Mutating a minibinder against a Panagrolaimus Fe2OG dioxygenase domain-containing protein

Target sequence: MDSKTTENVMMLSYDRFGHYAPHYDFLNFSTDSDNWWYKTYGDRLATALFIIKTAEKGGGTVFPKMKVVISPEPGDMILWFNANIKFEQEDLSFHGACPILAGRKIAMSLWIRCRQHKDLKCQMNDKILSHELNDIIRNFD

Starting binder sequence: RFQVFRFPGEEFRKAVEELIKGGPESEREVLKEWLEEAEKNGSFRVFIFSSEDLSEEEIEEAIKNFELALRLLKFILEN

Folding the sequences together gives this model.
């Protein structure tokens, strides 16, 4: 199944009072899943959020379990990992978009899926991921 | 834990441009605007979250690993 919109890129546009309830990007399907997208692309290992336009008031990016609100500027990027070193949902990746109180917010998300690159794997016992995920992130050369 | 890194942008810009090259025209225009804002800043500011506390040495390795994440994005575009 092919889509005209890429699975990895989503445009996010928020007008006044626009928001996005906190959620996880990690799909966390079972190993026996017949989900076509999961079998084709794997899970969403990381998210890169490109900040194009920020609101005049409100519109931060909230990570409730880390108790942090980020208020970036145009040209910034927020990068986070949706999986921990065991390829399980990263609890701290729970996030959302705070309401716009004035102005507009425009952002673009990129989901980095594990099957989109030969050096990325979806399982702990894959050759590259025989090491812990943090080791790959920290020391990949 | 929330940490902020600032990177020189050329390889990152190229990787991002290649990533959405095949996407809809509207997405390319939005990314172009984003790149223009980032270039005005003189570098790319990246907010990176990790579930682990990081030492000063690990922070330096995280900077290096973000450069590797850019290389991974570039590999994604090429394959």

The target, an Fe2OG dioxygenase domain-containing protein from Panagrolaimus, offers a largely hydrophobic site built mostly of strands. Strand 2 of the 79-residue binder pairs with the backbone of target Met77 and Leu79. Binder helix 2 lies over target Phe50 and Ile52, while helix 3 reaches target Ile112 and Gln116. All structures and binding effects described here are computed, and none is measured. Mutations are always in the binder, and the residues they contact belong to the target.

1. The first candidate combines p.Glu52Ser, in a loop with no steady target contact, and p.Glu61Arg in helix 3, where the glutamate grazes Arg138. Introducing the pair increases predicted affinity, and both are carried forward. The binder shifts, Ser52 brushes Ile85, and Arg61 forms a hydrogen bond to the backbone of Arg138. That bond may help, although the two effects cannot be separated.

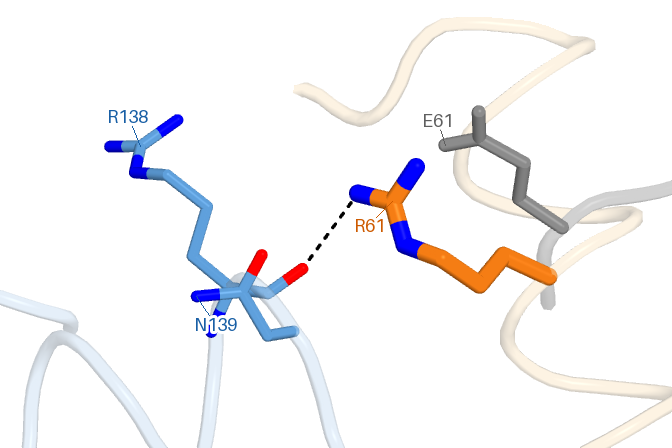
The p.Glu61Arg site near target Arg138 and Asn139, with the old side chain gray, the new one orange and target residues blue. The close-ups each come from a single predicted structure, whose polar contacts are dashed; the text goes by what most predictions agree on, which may be fewer bonds.

2. In helix 2, p.Glu27Leu and p.Val30Tyr replace a glutamate lying against Val9 and a valine touching Met11, Ile52 and Met108. Computationally, this candidate binds favorably compared with the best design so far, and both mutations are kept. In an adjusted pose, Leu27 covers Val9, Met11 and Met108, while Tyr30 meets Met11, Ile52 and Ile106. Trading a charge for hydrocarbon and adding a ring plausibly suit this nonpolar patch.

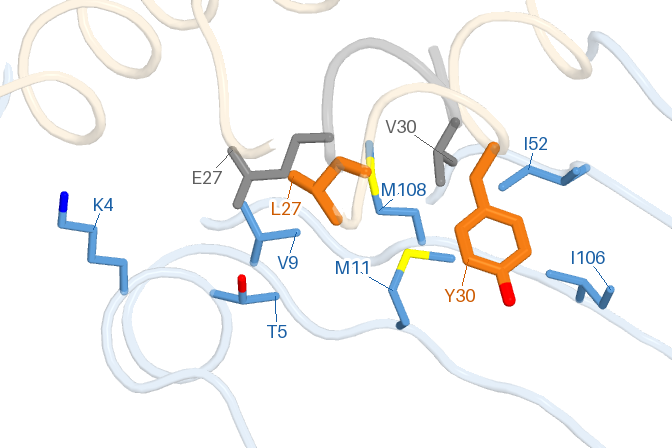
The p.Val30Tyr and p.Glu27Leu sites with target Val9, Met11, Ile52, Ile106 and Met108.

3. Next, p.Tyr30Leu alters that tyrosine, and p.Phe47Val replaces a strand 2 ring resting on Ile70, Asp76 and Ile78. The variant is predicted to be a far worse binder than the best design so far. Leu30 misses Ile106, and Val47 preserves the backbone pairing but packs only against Ile78. The smaller side chains probably cover too little surface at one or both sites.

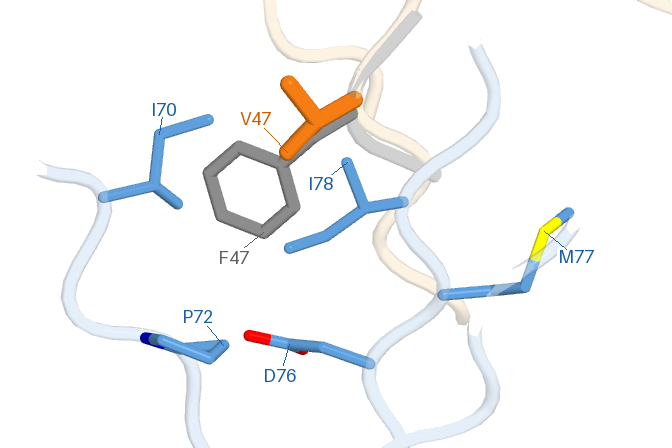
The p.Phe47Val site with target Ile70, Pro72, Asp76, Met77 and Ile78.

4. The mutation p.Arg45Gln replaces a strand 2 residue salt-bridged to Asp76, and p.Leu77Phe alters a helix 3 residue without steady contact. Introducing them lowers predicted affinity. Gln45 retains backbone hydrogen bonding but cannot form the salt bridge, and Phe77 only skims Thr6 and Val9. The missing charge is a plausible cause, though binder Ile76 also loses target Trp37 and Tyr41.

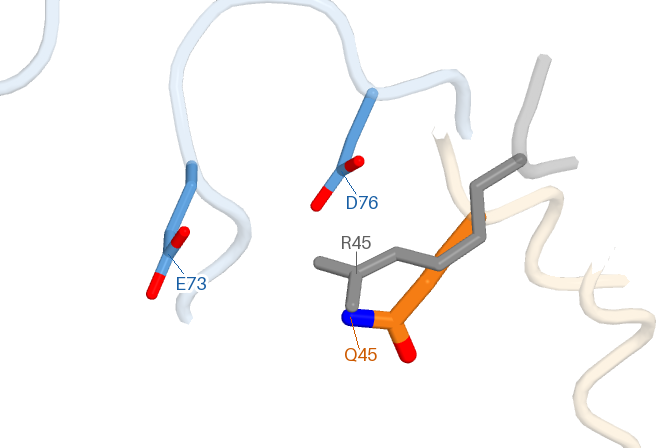
The p.Arg45Gln site with target Glu73 and Asp76.

5. In helix 3, p.Leu72Phe replaces a leucine lying against Gln116. In the model, this candidate binds comparably to the best design so far, and it is not adopted. The pose moves and the ring makes only glancing contact with Tyr41, suggesting that the added bulk finds little to fill.

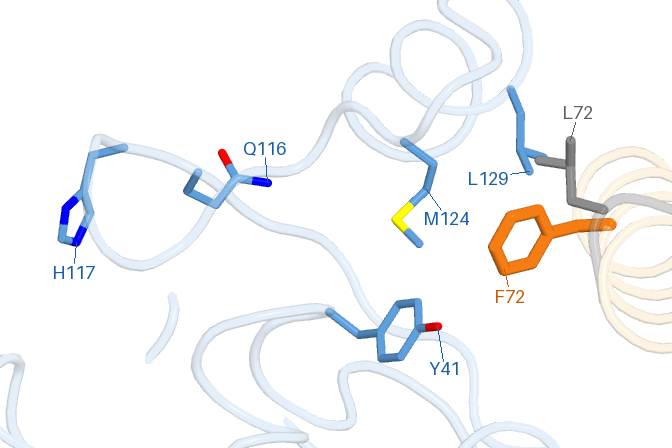
The p.Leu72Phe site with target Tyr41, Gln116 and His117.

6. Also in helix 3, p.Asn65Ser changes a residue with no steady partner, and p.Ala69Ile enlarges one touching Ile112. This variant is expected to be a worse binder than the best design so far. Ser65 finds no partner either, Ile69 still meets Ile112, and binder Ile76 leaves target Trp37 and Tyr41. A larger residue at position 69 may disturb the seating of the helix.

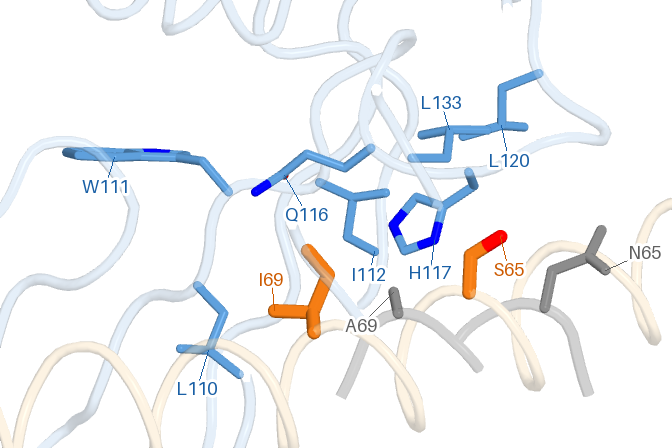
The p.Ala69Ile and p.Asn65Ser sites with target Leu110, Ile112, Gln116 and Leu120.

7. The mutation p.Phe12His replaces a helix 1 ring on Met77, while p.Leu73Met replaces a helix 3 leucine on Val9 and Leu110. Introducing both sharply reduces predicted affinity. No reliable pose emerges, so new contacts cannot be described. A more polar ring or a more flexible chain could each weaken nonpolar packing.

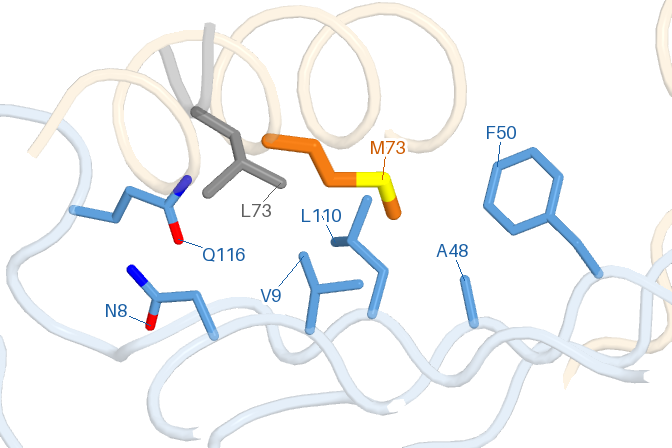
The p.Leu73Met variant laid onto the earlier design's pose, with target Val9, Phe50 and Leu110.

8. Here p.Ser51Phe replaces a loop serine that grazes Glu90 and Leu92, and p.Ile76Val shortens a helix 3 residue on Trp37 and Tyr41. Computationally, the candidate binds unfavorably compared with the best design so far. Phe51 reaches Met66, Trp80, Phe81, Glu90 and Leu92, but Val76 trades its aromatic partners for Asn8 as the pose shifts. The new loop packing apparently fails to offset changes elsewhere.

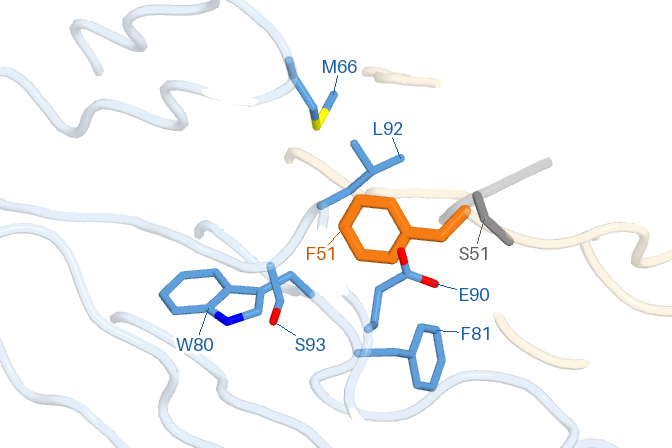
The p.Ser51Phe site with target Met66, Trp80, Phe81, Glu90 and Leu92.

9. In helix 3, p.Phe66Leu replaces a ring contacting Ala48, Phe50, Met77, Leu110 and Ile112. The variant is predicted to be a far better binder and becomes the best design so far. Leu66 retains Ala48, Leu110 and Ile112, while binder Phe7 gains target Met77 and binder Phe12 gains target Phe50. Leucine seems to fill this hydrophobic spot while leaving room for other binder residues to settle.

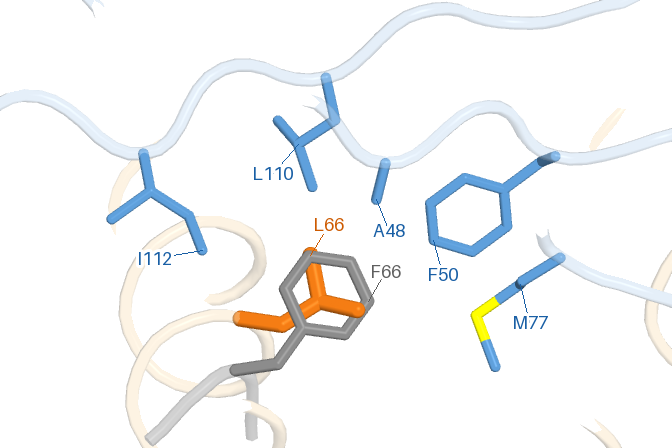
The p.Phe66Leu site with target Ala48, Phe50, Met77, Leu110 and Ile112.

10. Nearby, p.Ala69Leu enlarges an alanine that now rests on Leu110. Introducing it greatly decreases predicted affinity. Leu69 meets Ile112 instead, and binder Phe49 loses target Phe63, Val68 and Ile70. Together with the earlier isoleucine, this suggests that helix 3 has little room here and that crowding is felt across the interface.

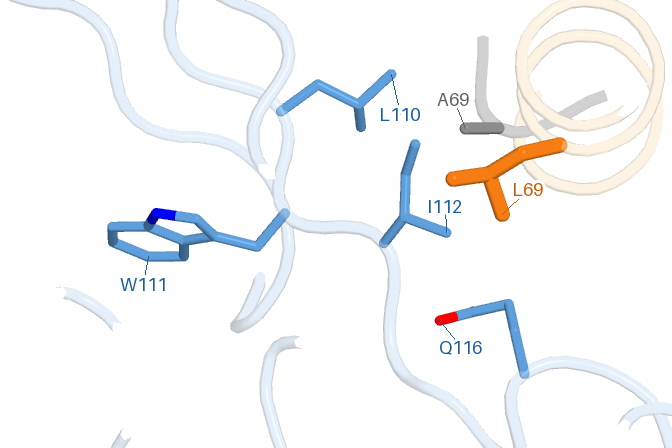
The p.Ala69Leu site with target Leu110, Trp111, Ile112 and Gln116.

11. This candidate pairs p.Glu37Ile, at a helix 2 contact with Pro74, and p.Leu66Ile, at the leucine on Ala48, Leu110 and Ile112. Its modelled binding compares very unfavorably with the best design so far. Ile37 adds Gly75, while Ile66 keeps Ile112 but exchanges Ala48 and Leu110 for Leu79. Branching next to the backbone may fit position 66 poorly, though either mutation could be responsible.

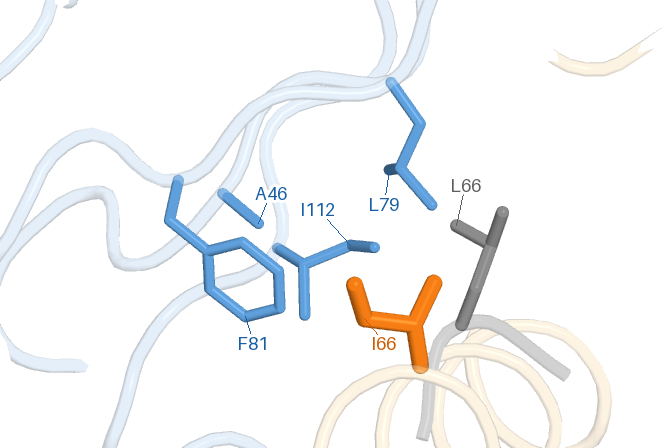
The p.Leu66Ile site with target Ala46, Leu79, Phe81 and Ile112, the old binder laid onto the new pose.

12. Alone, p.Glu37Leu replaces the same glutamate on Pro74. The variant is predicted to be a much worse binder than the best design so far. Leu37 adds Ile52, yet the pose shifts and binder Phe49 leaves target Val68, Ile70 and Ile78. The local contacts do not explain the loss.

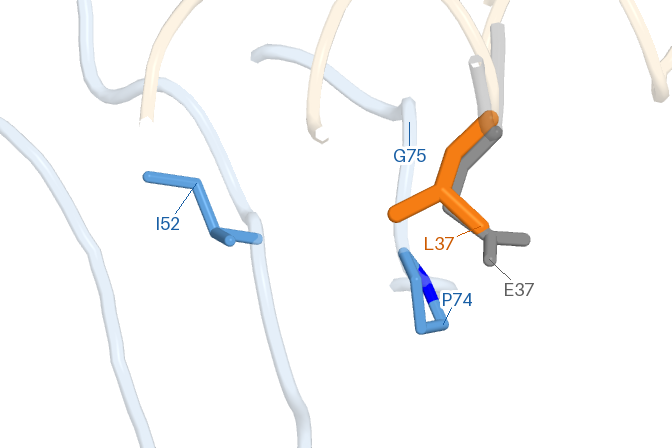
The p.Glu37Leu site with target Ile52, Pro74 and Gly75.

13. The mutation p.Ala38Thr alters a helix 2 alanine against Gly75, and p.Phe49Tyr alters a strand 2 ring among Phe63, Met66, Val68, Ile70 and Ile78. Introducing them markedly lowers predicted affinity. Thr38 scarcely reaches Gly75. Tyr49 keeps Met66 but moves toward Trp80, Leu92 and Phe140, losing the backbone hydrogen bond to Leu79. Its hydroxyl may be unwelcome in the original nonpolar pocket, although the threonine could also contribute.

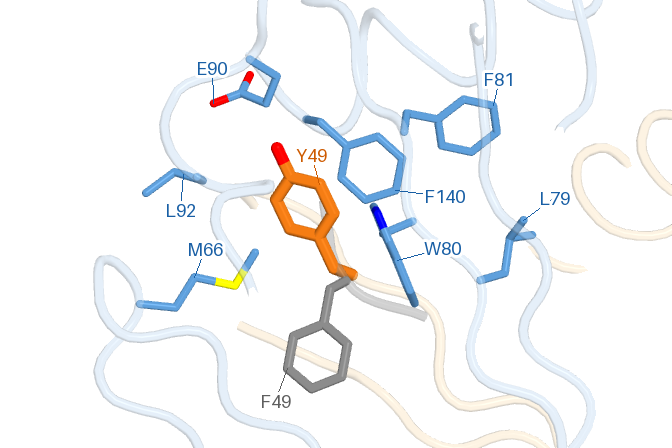
The p.Phe49Tyr site with target Met66, Leu79, Trp80, Leu92 and Phe140.

14. Next, p.Glu37Asn changes the glutamate on Pro74, and p.Leu54Ile changes a loop leucine on Phe81. Computationally, the candidate binds far less favorably than the best design so far. Asn37 keeps Pro74, while Ile54 only brushes Phe81. Neither polar nor nonpolar replacements have helped at position 37, so the glutamate's charge may matter, though no salt bridge supports this reading.

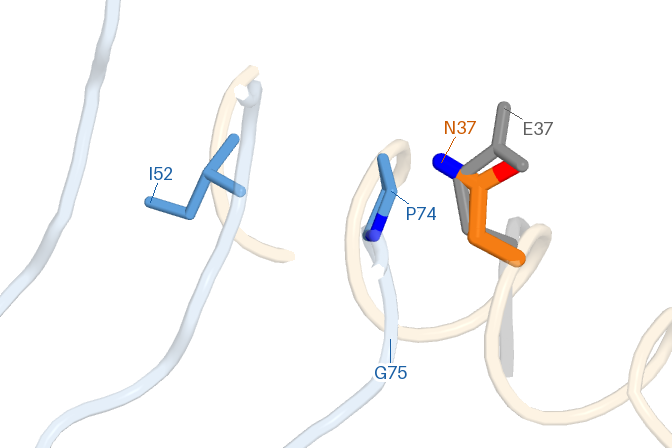
The p.Glu37Asn site with target Ile52, Pro74 and Gly75.

15. At that loop contact with Phe81, p.Leu54Lys introduces a charge. The variant is expected to be a worse binder than the best design so far. Lys54 still lies against Phe81, but binder Leu70, Leu73 and Leu77 lose target Phe50, Leu110 and Thr6, respectively. Leucine may suit the aromatic partner better, although these distant losses have no clear explanation.

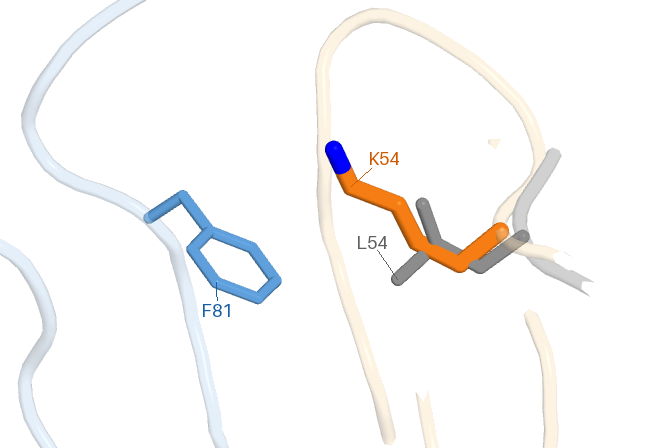
The p.Leu54Lys site with target Phe81, the old binder laid onto the new pose.

16. The mutation p.Phe12Gln removes a ring from Phe50 and Met77, and p.Phe47Met removes another from Pro72, Asp76 and Ile78. Introducing both strongly decreases predicted affinity. Gln12 has no steady contact, and Met47 touches Ile70 and Ile78 but loses the backbone bond to Met77. Broad nonpolar rings probably help hold the binder, and its strand pairing, in place.

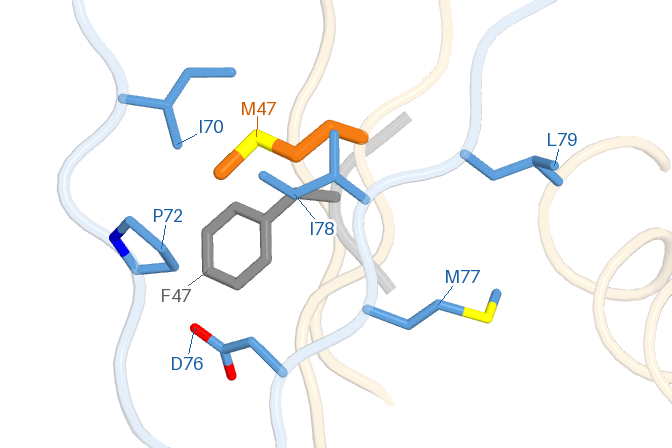
The p.Phe47Met site with target Ile70, Pro72, Asp76, Met77, Ile78 and Leu79.

17. In strand 2, p.Arg45Glu reverses a charge paired with Glu73 and Asp76, while p.Phe47His replaces the ring on Pro72, Asp76 and Ile78. In the model, the candidate binds very unfavorably compared with the best design so far. Glu45 brings negative charge close to Asp76, and His47 packs against Ile78 alone. The backbone pairing survives, which points toward repulsion, reduced packing or both.

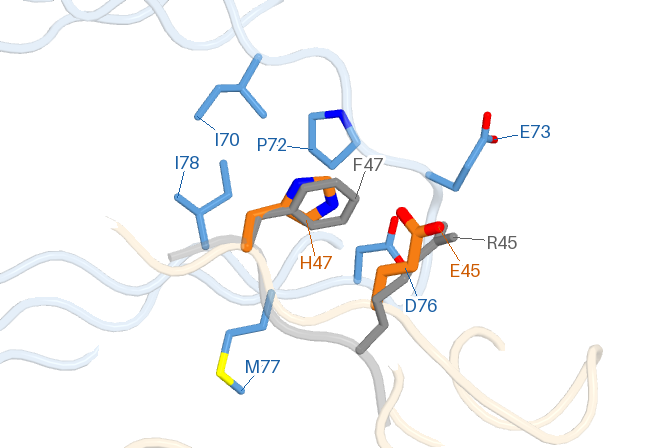
The p.Phe47His and p.Arg45Glu sites with target Pro72, Glu73, Asp76 and Ile78.

18. The mutation p.Phe12Gly removes the side chain on Phe50 and Met77, and p.Leu70Arg replaces a helix 3 leucine on Phe50 and Leu110. The variant is predicted to be a far worse binder than the best design so far. The pose shifts, and neither new residue holds a steady contact. Glycine offers nothing to pack, and arginine is probably ill suited to this hydrophobic surface.

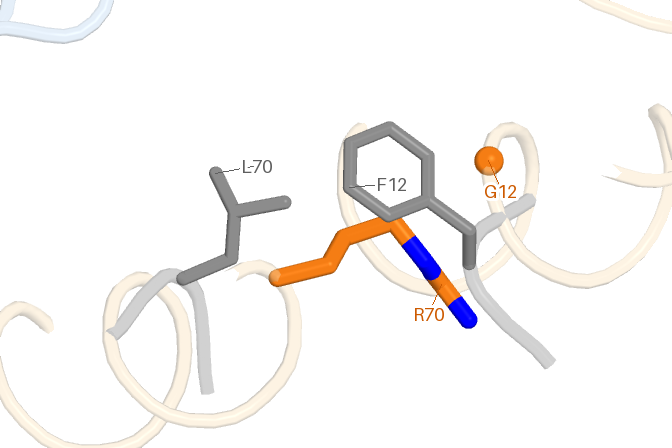
The p.Phe12Gly and p.Leu70Arg sites, the old binder laid onto the new pose, with no target residue close enough to draw.

The best design overall is candidate 9, carrying p.Glu27Leu, p.Val30Tyr, p.Glu52Ser, p.Glu61Arg and p.Phe66Leu. It is predicted to bind far better than the starting design, with a confidently modelled interface.

Final binder sequence: RFQVFRFPGEEFRKAVEELIKGGPESLREYLKEWLEEAEKNGSFRVFIFSSSDLSEEEIERAIKNLELALRLLKFILEN

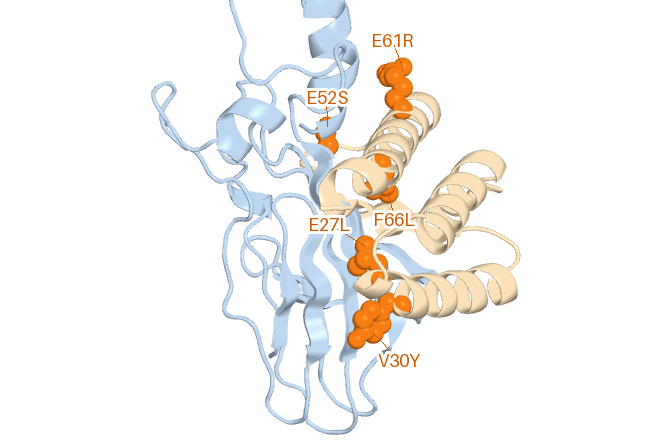
The whole final complex, with the target pale blue, the binder pale orange and side chains that differ from the start as orange spheres.

Against this target, the predictions favor a binder strand paired with target Met77 and Leu79, with phenylalanines at binder positions 47 and 49 and a positive residue at 45 facing target Glu73 and Asp76. The target's hydrophobic surface around Met11, Phe50, Ile52 and Leu110 suits binder Phe12, Leu27, Tyr30 and Leu70, along with Trp34, which is never varied. Binder Leu54 and Ile76 cover aromatic residues at the margins. Many of these preferences rest on paired mutations and remain tentative.

The clearest predicted preferences, from single mutations, are leucine over phenylalanine at binder position 66, alanine over leucine at 69, glutamate over leucine at 37 and leucine over lysine at 54. The predictions disfavor crowding helix 3, placing polar groups on the hydrophobic face, setting negative charge beside target Asp76, and adding local contacts at the expense of the overall fit.